Mutating a minibinder against a helix-turn-helix regulator

Our target is a helix-turn-helix transcriptional regulator from Betaproteobacteria.

Target sequence: MDERSVFARRLRAARESKGVSQKQLGILAGIDQFVASARINQYERGKHVPDLQTAQRLAAELHVPVSYLYEPEDDLAELIRVLGGCSPDRLRELLTQLQEG

Starting binder: MFEELLNDFKEKKRALEASEIGSPEFYKNFKEAKESFYALAKYAKENGLGEQYGLFFELAEALEDFDPEEDKKEYVEIYKDFIQFAKML

Here is the predicted structure of the unmutated complex.
């Protein structure tokens, strides 16, 4: 699966889950108000993948780990999203459990 | 060369604004306006006019591969922002 298609799909899913428009997301991520809608639309149509810094800002606004936006496998992506909400101690605990089993 | 490109864009913008949104004429005029906009923005950037036109090129680049016929649900907001930005010219 091509990277543009994965990023587009994950970005749109996360944005729609948060209930914000393409313009609102772009503005929140620091894109100029005149460019915001066009730029987010471009990403969500799979035309471009932003640079990492922009992807990090988008992920932060959507409350997902930036790696979620790049993960092609649905189950792993969902696990990444859920783990992103865990405390460092909880992550350490989970990591130990997985390594033992 | 800049004045020629600016006049071409203003003509295309005027035609686009006169078009019924969603009509075949609208889609044709939108394409022509954004192509003219890109040419103007590219010229300005390449010729050292970029300080006051930097955002202009950023918008033109974001619109480069946009086709309103491919995203009929979302294009109205993009169109409104484009026209509002263009009024500053």
């Amino acid at each position: 699966m091509d990277e543009r298609s994965v990023f587009a799909r994950r970005l749109r899913a996360a944005r729609e889950s948060k209930g914000v428009s393409q313009k609102q997301l772009g503005i929140l991520a620091g894109i100029d108000q005149f460019v915001a809608s066009a730029r987010i639309n471009q990403y969500e149509r799979g035309k471009h993948v932003p640079d990492l810094q922009t992807a990090q800002r988008l992920a932060a606004e959507l409350h997902v780990p930036v790696s979620y936006l790049y993960e092609p496998e649905d189950d792993l992506a969902e696990l990444i999203r859920v783990l992103g909400g865990c405390s460092p101690d909880r992550l350490r605990e989970l990591l130990t459990q997985l390594q033992e089993g | 060369m800049f004045e020629e490109l600016l006049n071409d864009f203003k003509e295309k913008k005027r035609a686009l604004e006169a078009s019924e949104i969603g009509s075949p004429e609208f889609y044709k005029n939108f394409k022509e306006a954004k192509e003219s906009f890109y040419a103007l923005a590219k010229y300005a950037k390449e010729n050292g006019l970029g300080e006051q036109y930097g955002l202009f090129f950023e918008l033109a680049e974001a619109l480069e591969d946009f086709d309103p016929e491919e995203d009929k649900k979302e294009y109205v907001e993009i169109y409104k922002d484009f026209i509002q930005f263009a009024k500053m010219l």

Every structure and binding outcome here comes from computation, and none is measured.

1. We begin with I78Y, in binder helix 5, where isoleucine nestles against the target's S37, A38 and N41. For this variant, predicted binding deteriorates sharply. The binder can no longer be placed reliably, perhaps because tyrosine is too bulky for the space. The starting design remains the parent, the best design so far.

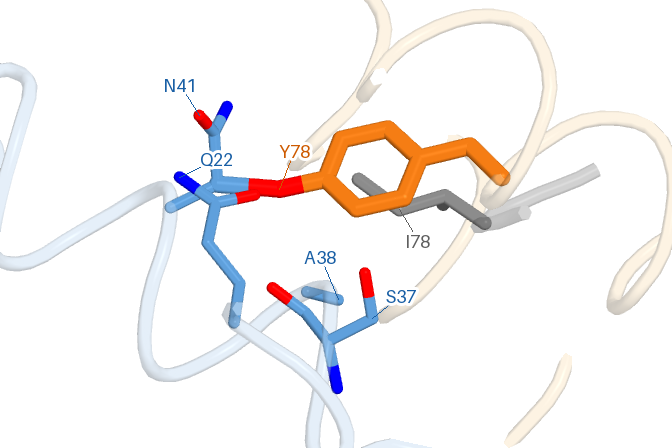
I78Y, with the old side chain gray, the new one orange, and target Q22, S37, A38 and N41 blue. Each close-up shows one of several predicted models, with close polar atoms joined by dashes; the text counts only contacts that most of the models share.

2. Next come D65Y and D81T. Loop residue D65 hydrogen-bonds to target Q42, pairs with R45 and touches K47; D81, in helix 5, pairs with target K23 and touches F34. Here modelled binding suffers, so we keep the parent. The new residues retain only the K47 and F34 contacts. Losing those polar bonds plausibly outweighs salt bridges gained elsewhere, though we cannot separate the two mutations.

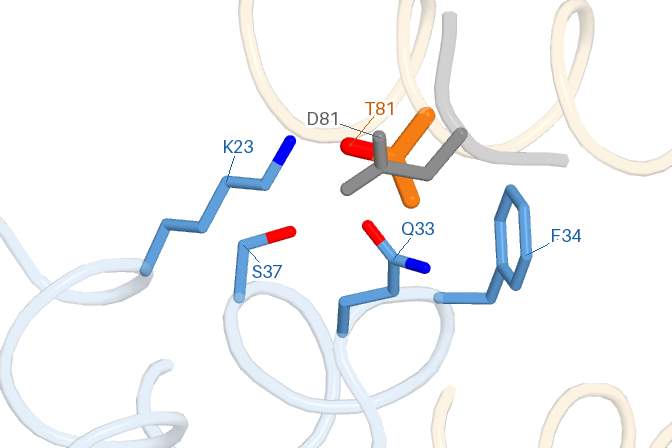
D81T beside target K23, Q33, F34 and S37.

3. Now take R14E, in helix 1 with no lasting target contact, and D81S, again replacing the partner of target K23. Once they are introduced, the predicted interaction is about the same, and the parent stays. Serine still touches target F34 and hydrogen-bonds to S37, which may offset the lost salt bridge.

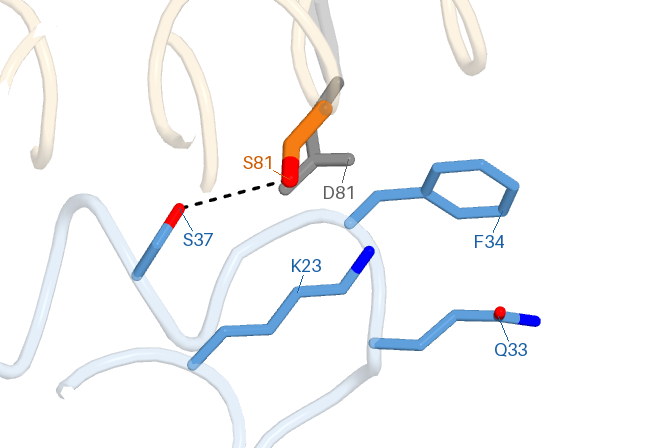
D81S beside target K23, Q33, F34 and S37.

4. E58D shortens a helix 4 side chain lying against target V35. The mutation is computed to be neutral for binding and is not kept. Aspartate still touches V35 and adds a salt bridge and a backbone hydrogen bond to target R39, so extra contacts need not bring a gain.

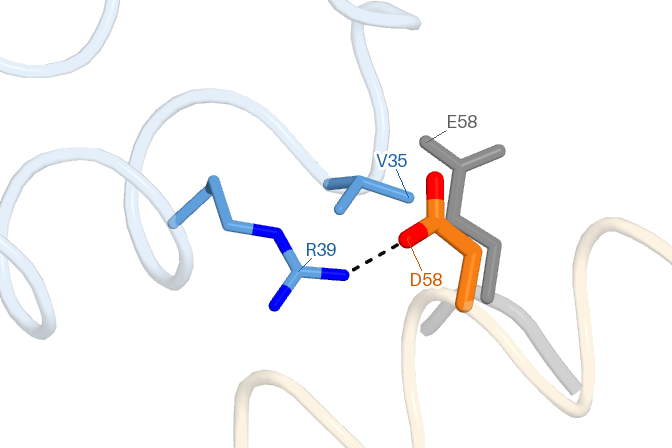
E58D with target V35 and R39.

5. E77M replaces a helix 5 glutamate that rests against target K23 and pairs with its charge. For this variant, binding is expected to persist unchanged, and the parent stands. Methionine still lies along the lysine, suggesting that this salt bridge is dispensable.

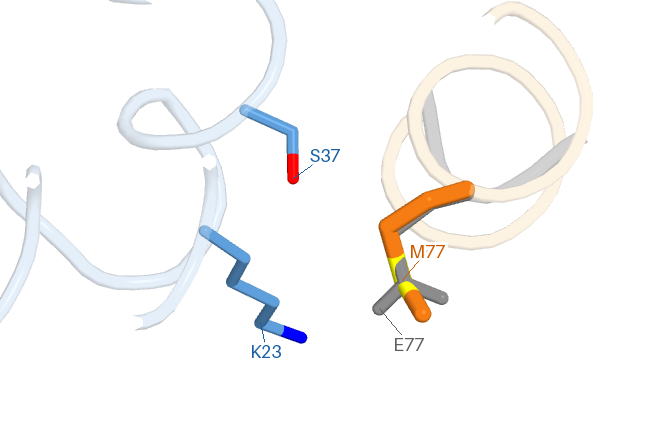
E77M with target K23 and S37.

6. Consider F66W with E74S. Loop residue F66 touches target N41, and E74, in helix 5, touches target Q22. Predicted binding suffers, and we drop both. Tryptophan lies against target R45 instead, while serine only grazes Q22 and N41. Either loss of the original packing could be responsible.

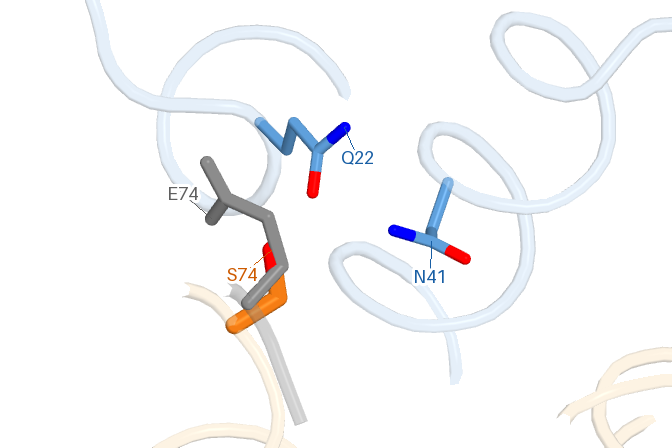
E74S near target Q22 and N41.

7. L55V trims a helix 4 leucine that touches target D32. With valine in place, the modelled interaction strengthens, and this variant becomes the parent. Valine contacts both D32 and V35 of the target; elsewhere, binder D71 pairs with target R12, and binder D81 settles against target K23. The shorter side chain may let the surfaces fit more closely.

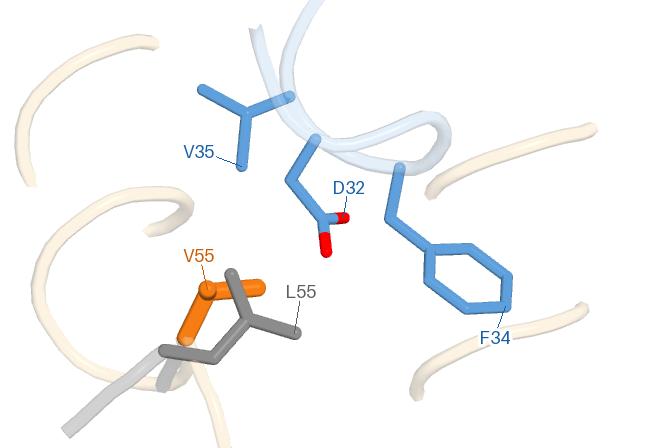
L55V among target D32, F34 and V35.

8. V55L reverses that mutation beside target D32 and V35, while E74G removes the side chain touching target Q22. The pair is predicted to be unfavorable for binding and is discarded. Leucine loses V35, glycine makes no lasting contact, and the binder's salt bridges from E70 and D71 disappear. Undoing the valine probably contributes, leaving glycine's share unclear.

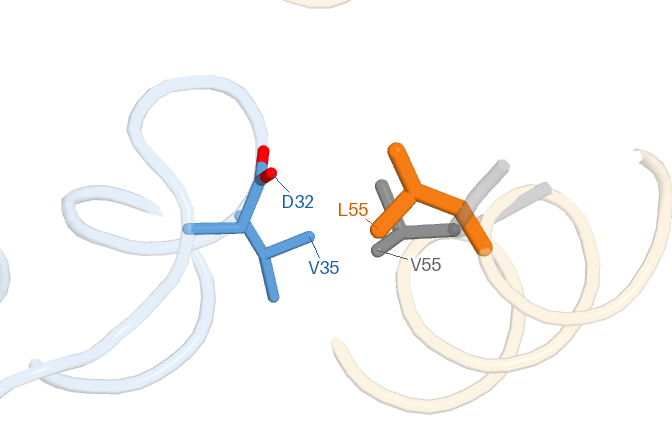
V55L with target D32 and V35.

9. E58V and L59V alter neighbors in helix 4, both lying against target V35 in the starting design. For this variant, computed binding deteriorates greatly, so the parent stays. No dependable arrangement of the complex emerges. Adjacent beta-branched residues might strain the helix or spoil its fit around V35.

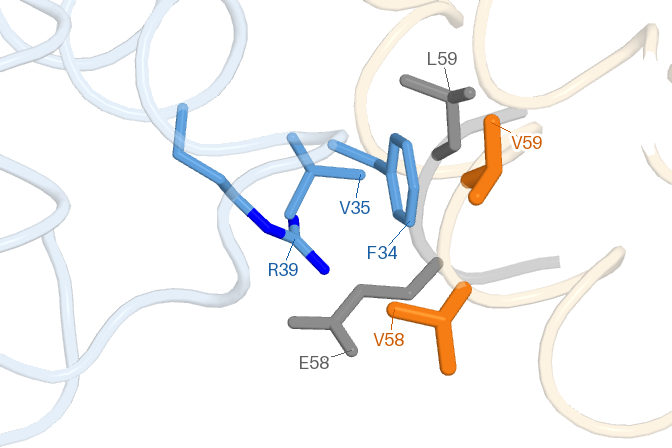
E58V and L59V facing target F34, V35 and R39.

10. E74N puts a shorter, uncharged residue where glutamate touches target Q22. In this case, predicted binding is essentially unaffected, and we retain the parent. Asparagine only brushes target Q22 and N41, and binder D71 loses its bridge to target R12. The charge at position 74 thus appears unnecessary.

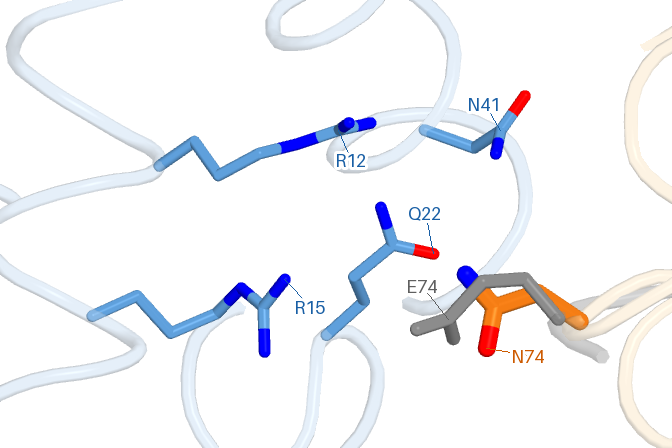
E74N near target R12, R15, Q22 and N41.

11. E74T replaces that same neighbor of target Q22. Once threonine is introduced, the modelled interaction weakens, so glutamate stays. Threonine hydrogen-bonds to target N41, but binder F66 loses its contact there, and binder D71 and D81 each lose an interaction. Since asparagine is tolerated, disturbed packing is a likelier cause than lost charge.

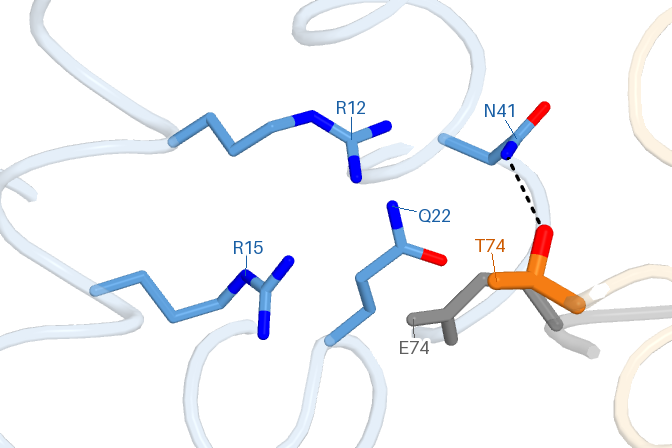
E74T near target R12, R15, Q22 and N41.

12. F66I and I78L change two residues that meet at target N41, with I78 also covering target S37 and A38. The combination is predicted to be highly unfavorable and is rejected. We get no trustworthy complex to inspect. Both replacements are hydrophobic, so shape probably matters at one or both sites.

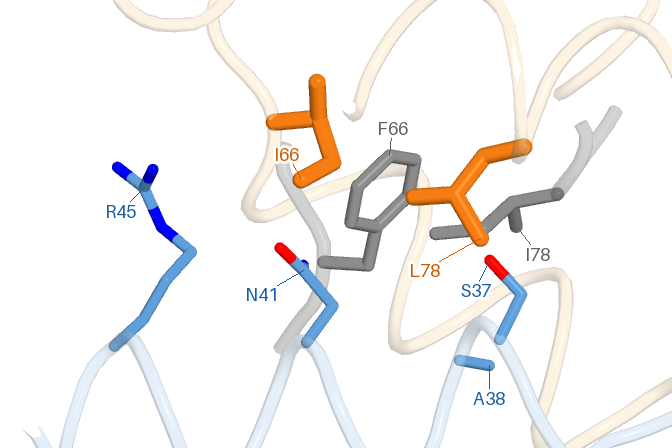
F66I and I78L with target S37, A38, N41 and R45.

13. Now we have A62D, in helix 4 against target A38 and R39, and Q84H, in helix 5 against target F34. For this variant, binding is expected to deteriorate, and the parent stands. Histidine keeps F34. Aspartate bonds to target R39 and Q42 but leaves A38, while binder E61 loses its R39 salt bridge. The new charge may merely displace an existing partner while sacrificing a snug fit.

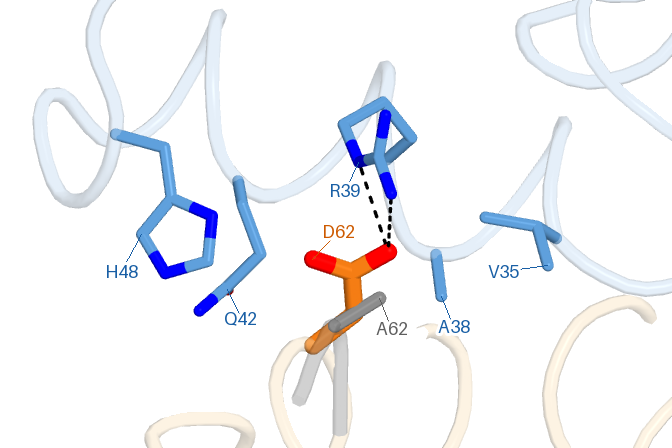
A62D among target V35, A38, R39, Q42 and H48.

14. G54P changes a loop glycine without lasting target contact, and D81S removes the aspartate engaging target K23 and F34. As for predicted binding, it is little affected, and neither mutation is kept. Serine touches only F34, and binder V55 slips off target V35. Again, the bridge to K23 looks expendable.

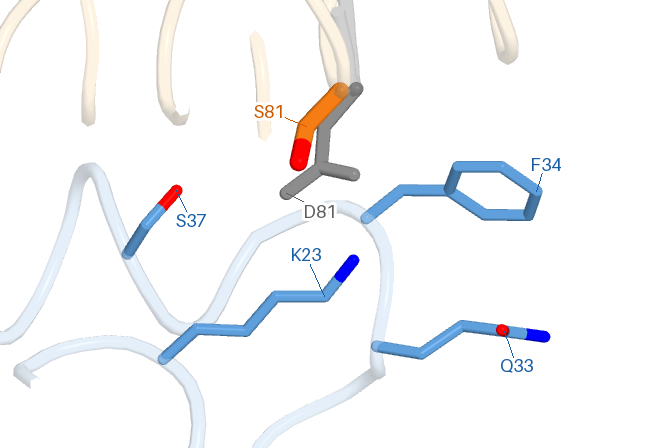
D81S with target K23, Q33, F34 and S37.

15. D81S, beside target K23 and F34, now comes with Y75M, at a helix 5 position making no stable target contact. Once both are introduced, the computed interaction strengthens, giving us a new parent. Serine keeps only F34 and methionine gains no partner, so the contacts do not explain it. The earlier neutral D81S pairs hint at an indirect role for Y75M, but no variant isolates it.

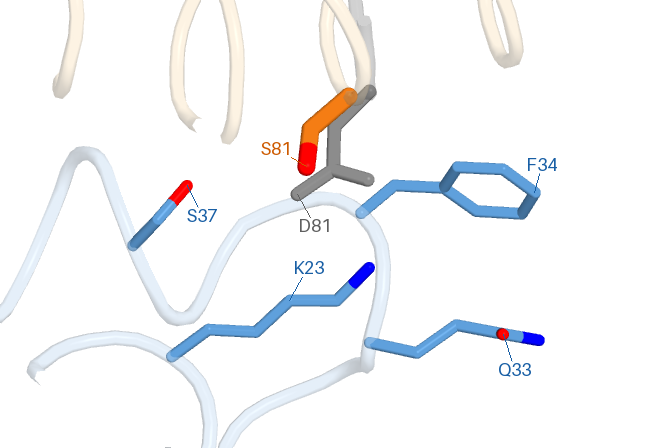
D81S near target K23, Q33, F34 and S37.

16. K31R, in helix 2, and F56M, in helix 4, replace residues with no persistent target contact. Together they are predicted to be favorable for binding, and this variant becomes the parent. Neither new residue engages the target, but binder D65 gains a backbone hydrogen bond and a salt bridge to target R45, which binder D71 stops touching. A subtle shift within the binder may be responsible.

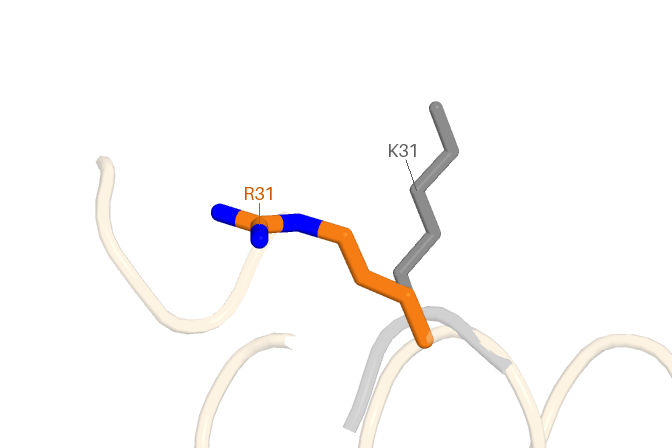
K31R, with no target residue close enough to draw.

17. E74N and F85Y alter helix 5 residues touching target Q22 and F34, respectively. For this variant, modelled binding stays about level, and we keep the parent. Asparagine skims target Q22 and N41, while target V35 trades binder V55 for E58. Tyrosine preserves the F34 contact, suggesting that either aromatic ring can serve.

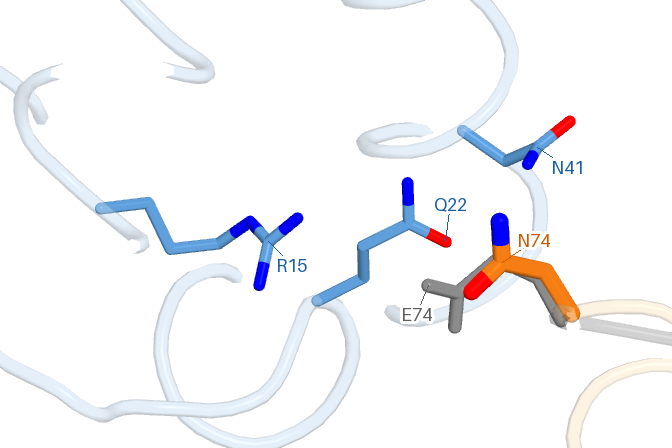
E74N near target R15, Q22 and N41.

The best design is therefore variant 16, carrying K31R, L55V, F56M, Y75M and D81S. It is predicted to bind far better than the start, with a confidently modelled interface.

Final binder: MFEELLNDFKEKKRALEASEIGSPEFYKNFREAKESFYALAKYAKENGLGEQYGVMFELAEALEDFDPEEDKKEMVEIYKSFIQFAKML

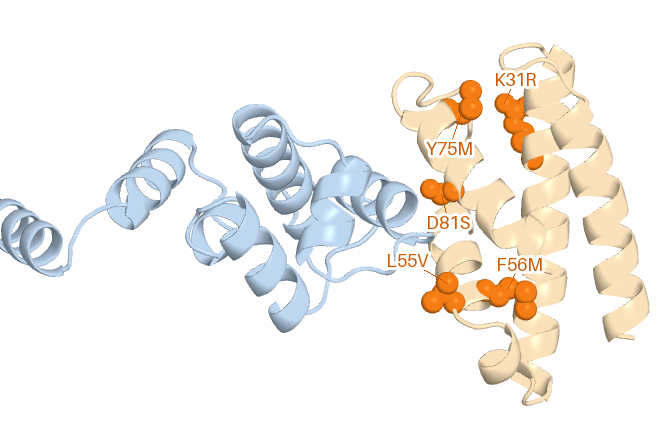
The final complex, with the target pale blue, the binder pale orange, and side chains that differ from the start as orange spheres.

So what does this target want? The predictions favor closely fitted nonpolar side chains: binder V55 and L59 against target V35, A62 and I78 against target A38, and F66 against target N41. Binder S81, Q84, F85 and M88 surround target F34, with tyrosine tolerated at 85. Around this core, the preferred design keeps acidic E61 facing target R39 and D65 facing target Q42 and R45, whereas the charges at binder positions 74, 77 and 81 each seem optional. Away from the contacts, binder R31, M56 and M75 accompany predicted gains, though only as members of pairs.

The predictions argue against tyrosine at 78, threonine at 74, paired valines at 58 and 59, and reshaping 66 and 78 together. More tentatively, they discourage aspartate at 62 and tyrosine at 65, and suggest avoiding new polar bonds that come at the cost of existing packing.